Biochemist: The site on this SRPBCC domain-containing protein from Sporocytophaga is mostly a face of strands, rich in arginine, lysine and histidine, with a few acidic groups and little exposed hydrocarbon. How does a helical minibinder of 87 residues compete with water for so polar a surface?

The target sequence is: MAKTKIIGETKDAGFQFGLRKTFNIPYEEVWDFMFSANGLKLWLGLLANELAEKEYYKTKEGTEGEIRLIKEHSHIRLTWKKKGWDNVSQLQVRIISNNGKTVISFHHDHLLDGDQRSEMDVHWNRVMEKISKELENKS

The starting binder is: QEFDFFAEQDFDGKSEEAVLRAFERGFAQADPSFRRLLAAAKGKSREAAEELWEDFEDELYKANPGPEADYFYYYFGDAFREFLRSQ

Structural biologist: We can compare each mutant with the reference, meaning the best design so far. Every structure and effect here is computed, not measured.

Biochemist: Binder Glu54, in helix 2, touches target Leu69, hydrogen-bonds to His75 and pairs with Arg77. What does Glu54Asp do to complex formation?

Structural biologist: Complex formation is predicted to be favoured, so this becomes the reference. The binder shifts, and Asp54 keeps all three partners while adding a salt bridge to target Lys71, as does binder Asp55. The shorter acid probably fits this basic patch better.

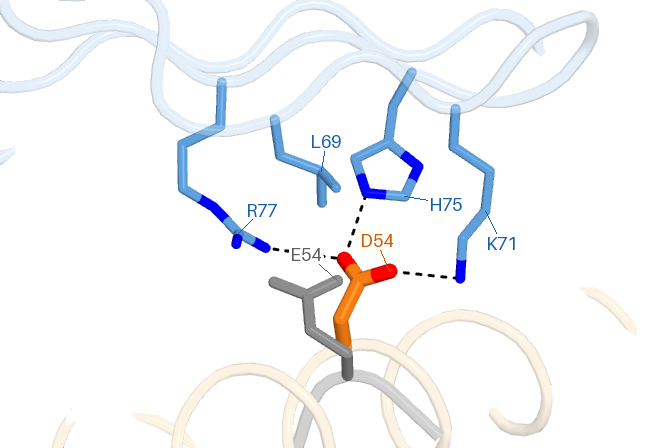
Glu54Asp, with the old side chain gray, the new one orange, and target Leu69, Lys71, His75 and Arg77 blue. Dashes in these pictures mark polar contacts in a single prediction; some don't hold up in repeat predictions, and the text doesn't count them.

Biochemist: Binder loop residue Glu2 has no lasting contact. True or false: with Glu2Asn, the binder holds the target less well.

Structural biologist: False; predicted binding is about the same, and the reference stays. Asn2 finds no stable partner either.

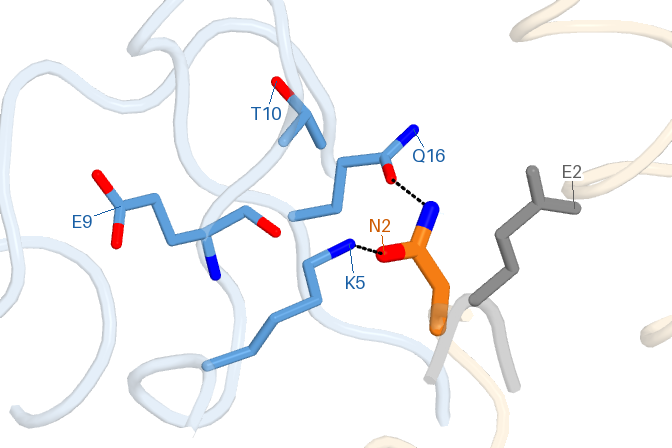
Glu2Asn, with target Lys5, Glu9, Thr10 and Gln16.

Biochemist: Neither loop Ala7 nor Glu82 in helix 3 steadily touches the target. Are Ala7Ile and Glu82Arg together expected to increase affinity?

Structural biologist: Yes, an increase is expected, and both carry forward. Ile7 stays unengaged, while Arg82 forms a salt bridge with target Asp12. The binder also resettles, with its Tyr74 bonding to the backbone of target Gly18. The new charge pair may help, but the mutations come together, so neither can claim the gain.

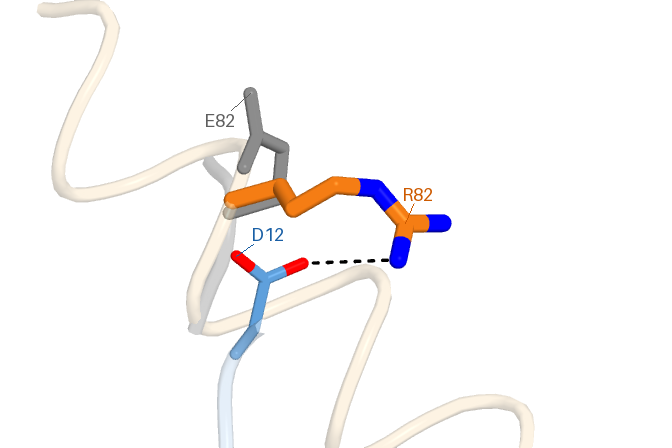
Glu82Arg, with target Asp12.

Biochemist: Binder Tyr74, in helix 3, lies against target Gln16 and His107 and hydrogen-bonds to the backbone of Phe17 and Gly18; loop Glu8 has no steady partner. Could Glu8Leu with Tyr74Lys cost some grip?

Structural biologist: Yes, the modelled grip loosens greatly, and both are dropped. Lys74 still touches Gln16 and His107, but the backbone bonds vanish and the pose changes. Leu8 engages nothing. Losing the phenol is the likelier cause, though it is not isolated.

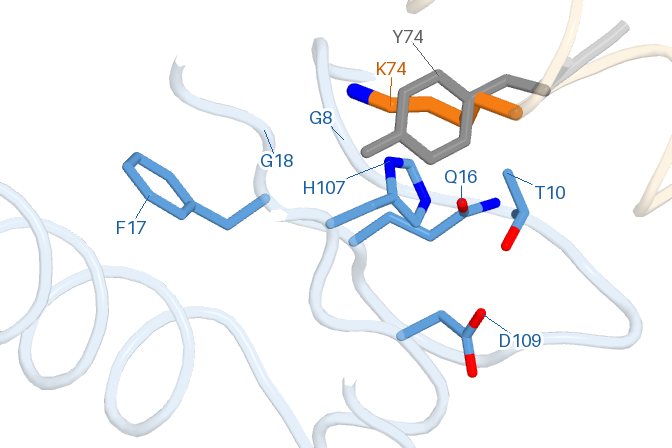
Tyr74Lys, with target Gln16, Phe17, Gly18 and His107.

Biochemist: Binder Tyr61, in helix 2, rests on target Arg94 and Ile96. What is the prediction for Tyr61Phe?

Structural biologist: Complex formation is predicted to be essentially unaffected, so the reference stands. Phe61 keeps both contacts and reaches target His107, suggesting that the hydroxyl is dispensable. Binder Arg82 loses its salt bridge without apparent cost.

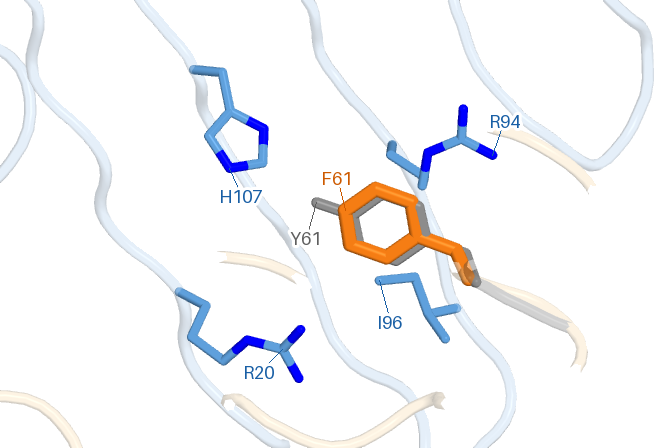
Tyr61Phe, with target Arg20, Arg94, Ile96 and His107.

Biochemist: Binder Glu57, in helix 2, pairs with target Arg77 and Arg94 and hydrogen-bonds to Gln92. True or false: Glu57Ala weakens binding.

Structural biologist: True, it is predicted to bind less well and is set aside. Ala57 only grazes Arg94, and the binder moves. A methyl group presumably offers too little to these polar neighbours.

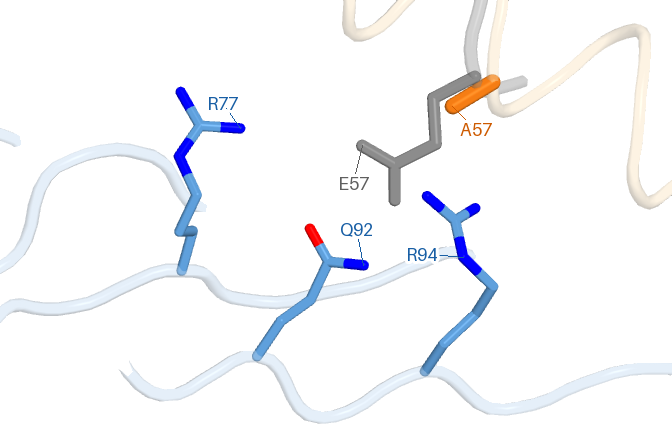
Glu57Ala, with target Arg77, Gln92 and Arg94.

Biochemist: Should affinity rise if that same Glu57 is replaced through Glu57Met, alongside Asp4Ala at a loop position with no stable contact?

Structural biologist: No; a decrease is expected, and neither is kept. Ala4 makes no steady contact, and Met57 merely brushes target Arg94 in a shifted pose. The resemblance to alanine suggests that length cannot replace a polar group, although Asp4Ala may contribute.

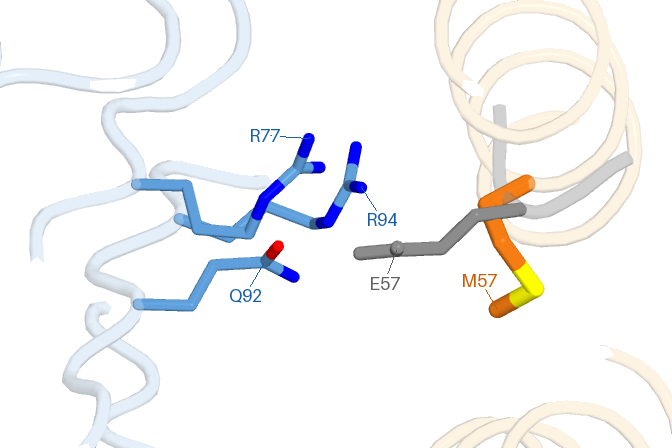
Glu57Met, with target Arg77, Gln92 and Arg94.

Biochemist: Binder Arg82 has its salt bridge to target Asp12. Could Arg82Gln loosen the hold?

Structural biologist: No, the computed hold stays much as before, and arginine remains. Gln82 scarcely reaches Asp12, so the bridge seems to add little. Any benefit from the earlier Glu82Arg might lie in removing an acid near this aspartate.

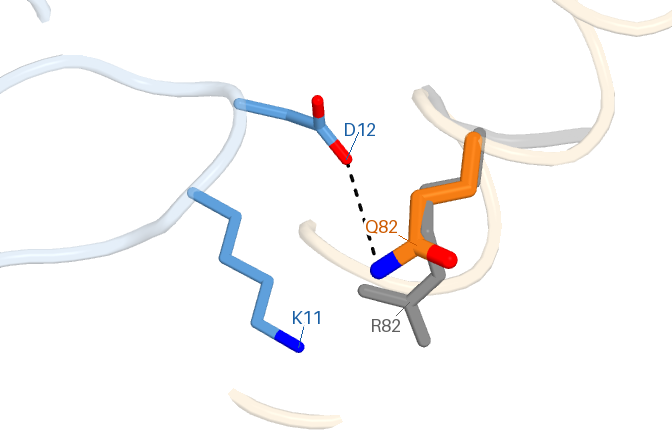
Arg82Gln, with target Lys11 and Asp12.

Biochemist: Binder Glu2 now brushes target Glu9, and Pro67, at the start of helix 3, just reaches target Arg20. How do Glu2Ala and Pro67Leu affect complex formation?

Structural biologist: It is predicted to be strongly disfavoured, so the reference holds. Ala2 has no partner and Leu67 still only skims Arg20, yet the pose moves and binder Asp54, Tyr73 and Tyr74 each lose a polar contact. The mutated residues' own contacts do not explain so large a loss.

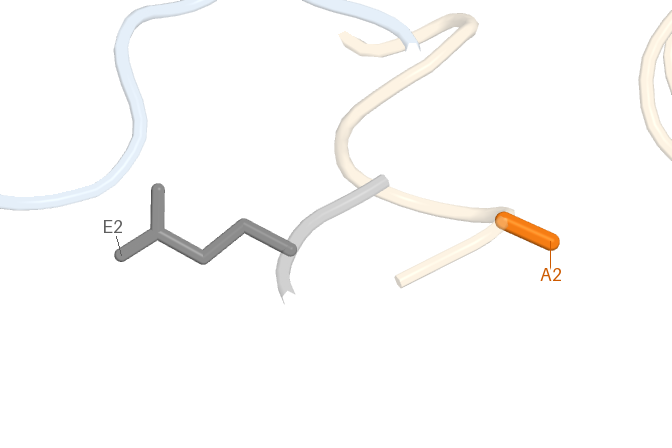
Glu2Ala, with the old binder laid onto the new pose and no target residue near enough to draw.

Biochemist: Binder Tyr73, in helix 3, leans on target His107 and hydrogen-bonds to Asp109. True or false: Tyr73Glu binds less well.

Structural biologist: True, far less well in the prediction, and it is discarded. Glu73 bonds to His107, but the binder shifts and its Pro65 and Gly66 lose their backbone bonds to target Arg20. A carboxylate lacks the ring's packing surface and may be repelled by Asp109.

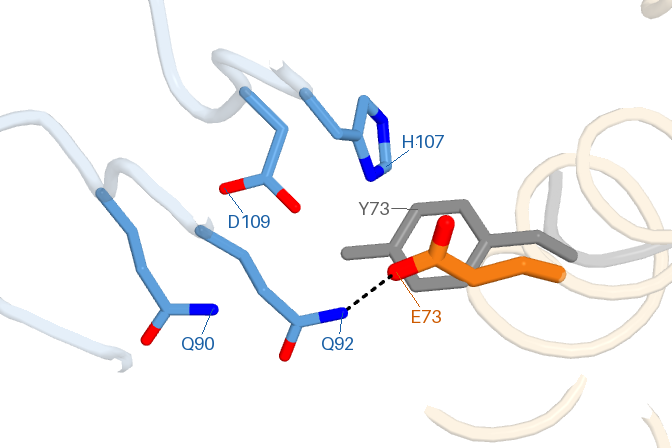
Tyr73Glu, with target Gln90, Gln92, His107 and Asp109.

Biochemist: Binder Asp78, in helix 3, hydrogen-bonds to target Thr10, while Pro67 grazes target Arg20. Is higher affinity expected from Pro67Ala with Asp78Gln?

Structural biologist: No; little change is expected, and neither is adopted. Ala67 settles against Arg20, and Gln78 touches Thr10 and bonds to target Gln16. Proline is apparently not essential at 67, so leucine's bulk may have been the earlier problem.

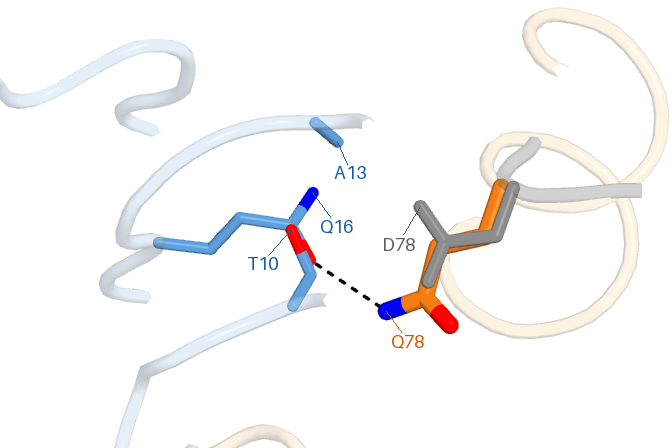
Asp78Gln, with target Thr10, Ala13 and Gln16.

Biochemist: Binder Arg81, in helix 3, touches target Ala13, and Glu57 has its bonds to target Arg77, Gln92 and Arg94. Could Glu57Thr with Arg81Tyr cost grip?

Structural biologist: No, the predicted grip tightens, making this the reference. Thr57 hydrogen-bonds to Arg94. Tyr81 lies against target Asp12, Ala13 and His110 and bonds to Gln90. The pose adjusts, breaking several salt bridges while binder Glu51 gains one with target Lys54. Broader packing by the ring may outweigh the losses, and threonine keeps a polar contact that alanine and methionine lack, but the credit cannot be divided.

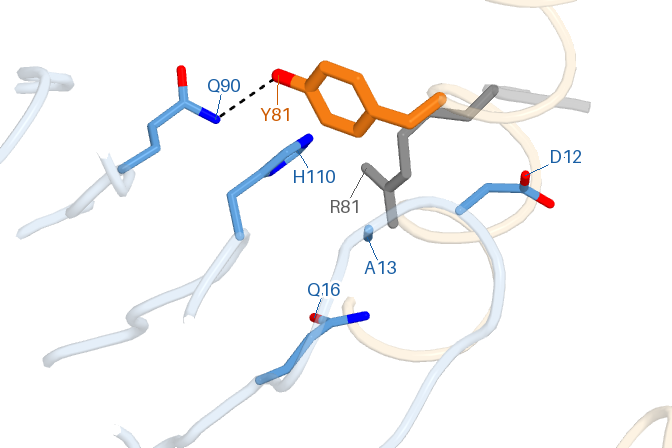
Arg81Tyr, with target Asp12, Ala13, Gln90 and His110.

Biochemist: Binder loop residue Phe6 touches target Lys5 and Ile7 and shares a backbone bond with Gly8. Gly77, in helix 3, barely meets target Ala13. What do Phe6Ser and Gly77Leu do to the complex?

Structural biologist: Its formation is predicted to be about as favourable, leaving the reference unchanged. Ser6 makes only glancing contacts elsewhere, while Leu77 fits against target Ala13 and Asp109. The effects could cancel, or both could be small.

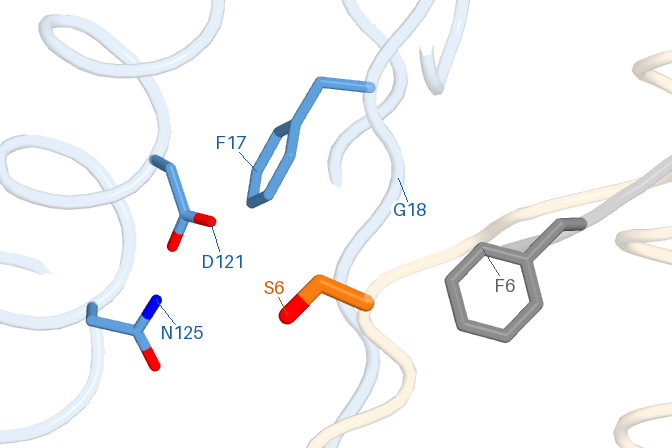
Phe6Ser, with the old binder laid onto the new pose beside target Phe17, Gly18, Asp121 and Asn125.

Biochemist: Binder Asp4 now has a backbone bond to target Lys5, and Glu47 in helix 2 has no steady contact. True or false: Asp4Pro with Glu47Lys weakens binding.

Structural biologist: True, binding is modelled as weaker, and both are left behind. Pro4 loses that bond. Lys47 brings positive charge near target Lys54, and binder Glu50 and Glu51 lose their salt bridges. Repulsion is plausible, but the proline could also matter.

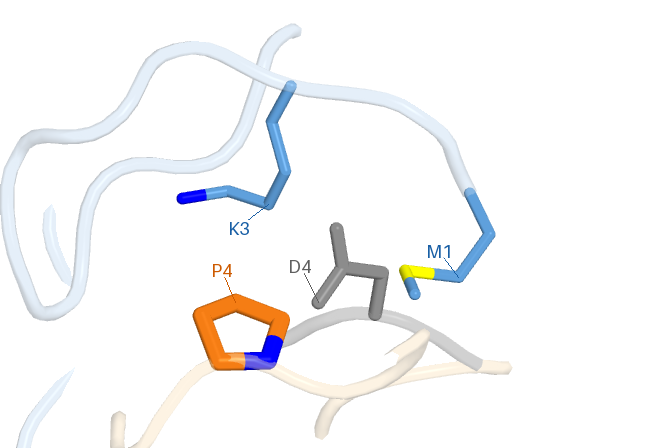
Asp4Pro, with the old binder laid onto the new pose beside target Met1 and Lys3.

Biochemist: Binder Glu51, in helix 2, pairs with target Lys54. Loop Pro65 touches target Asn98 and bonds through its backbone to Arg20. Should Glu51Pro with Pro65Leu increase affinity?

Structural biologist: No; a large decrease is expected, so neither stays. Leu65 preserves both contacts, but Pro51 loses the salt bridge, and in the altered pose binder Thr57 releases target Arg94. Proline lacks an amide hydrogen and may distort helix 2, though the two mutations are not separated.

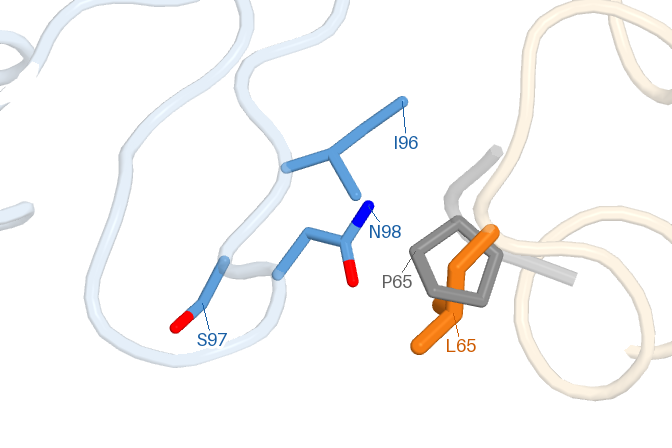
Pro65Leu, with target Ile96, Ser97 and Asn98.

Biochemist: Could Phe6Ser alone cost grip, given the binder residue's contacts with target Lys5, Ile7 and Gly8?

Structural biologist: No, the predicted grip is about the same, and the reference keeps phenylalanine. Ser6 only skims target Ile6, Ile7 and Gly8, so the ring seems to contribute little. That suggests Gly77Leu had little effect too.

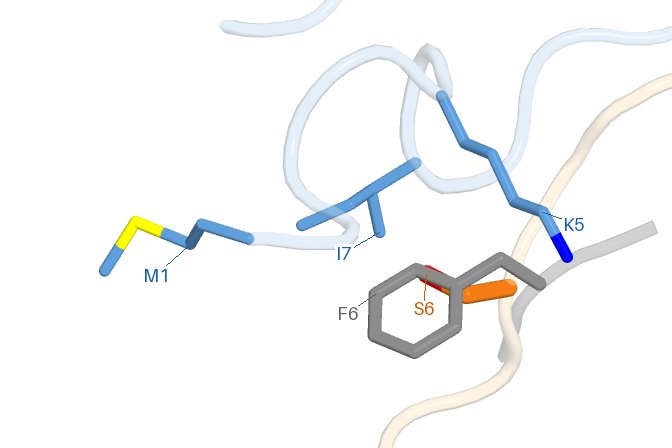
Phe6Ser, with target Met1, Lys5 and Ile7.

Biochemist: Binder loop residue Phe5 brushes target Lys5, and Arg82 pairs with target Asp12. What is predicted for Phe5Asp with Arg82Asp?

Structural biologist: Complex formation is predicted to be disfavoured, and the pair is dropped. Asp5 makes only faint contacts, while Asp82 puts negative charge against Asp12. Since glutamine is tolerated there, repulsion is a likelier cause than the missing bridge, though Phe5Asp may share the responsibility.

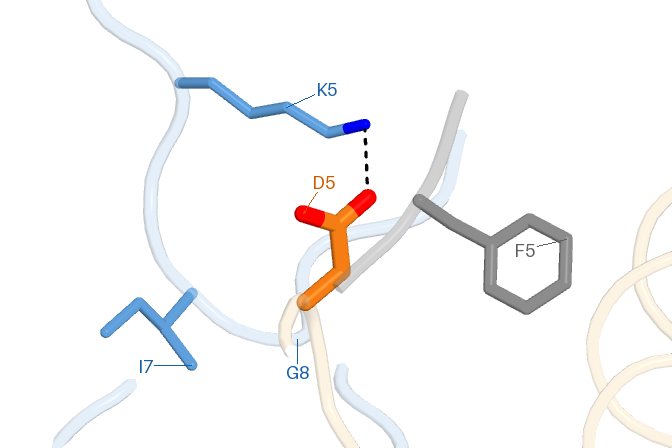
Phe5Asp, with the old binder laid onto the new pose beside target Lys5, Ile7 and Gly8.

Biochemist: The binder's own Asp12, in a loop, hydrogen-bonds to target Thr22, and Thr57 bonds to target Arg94. True or false: Asp12Trp with Thr57Tyr binds less well.

Structural biologist: True, predicted binding is much weaker, and the reference stays. Trp12 has no steady contact, and Tyr57 lies against Arg94 without the hydrogen bond. The binder moves, its Asp58 leaving target Lys71 and Ser74. The ring may be too bulky, but either mutation could be responsible.

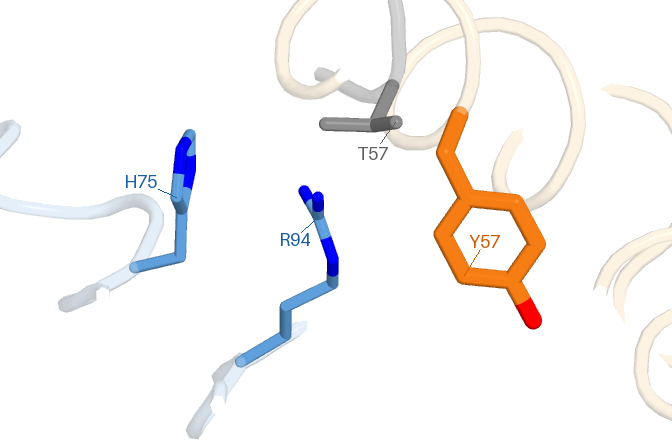
Thr57Tyr, with target His75 and Arg94.

Biochemist: Which design is best overall?

Structural biologist: The one carrying Ala7Ile, Glu54Asp, Glu57Thr, Arg81Tyr and Glu82Arg. It is predicted to bind far better than the start, with a confidently modelled interface.

Its sequence is: QEFDFFIEQDFDGKSEEAVLRAFERGFAQADPSFRRLLAAAKGKSREAAEELWDDFTDELYKANPGPEADYFYYYFGDAFYRFLRSQ

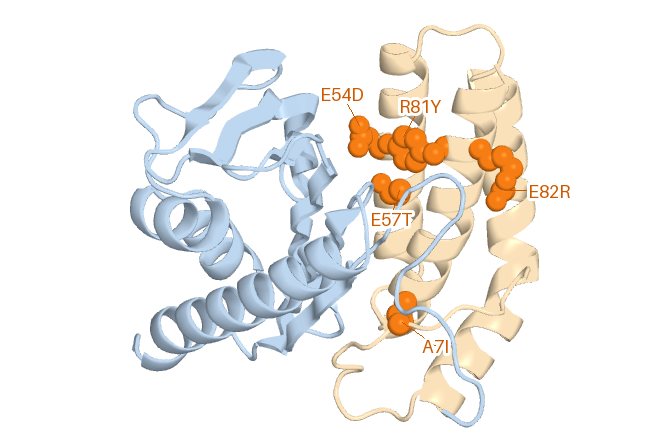
The whole final complex, with the target pale blue, the binder pale orange, and side chains that differ from the start as orange spheres.

Biochemist: What does this target want from a binder?

Structural biologist: The predictions favour an acidic helix 2 facing target Lys54, Lys71 and Arg77, using binder positions 50, 51, 54, 55 and 58. Aspartate is preferred to glutamate at 54, the only gain traced to a single mutation. Position 57 seems to need a hydrogen-bonding side chain for target Arg94, and either tyrosine or phenylalanine serves at 61.

Along helix 3, they favour tyrosines at 73 and 74, against target His107 and Gln16, and probably at 81, beside His110. Binder Asp70 and the backbone at 65 and 66 hold target Arg20. Position 82 accepts arginine or glutamine, while the side chains at 2 and 6 seem to matter little.

The clearest things to avoid are an acid at 73 and alanine at 57. With less certainty, because the evidence comes from paired mutations, the predictions also discourage methionine or tyrosine at 57, lysine at 74, leucine at 67, proline within helix 2, and like charges facing target Asp12 or Lys54.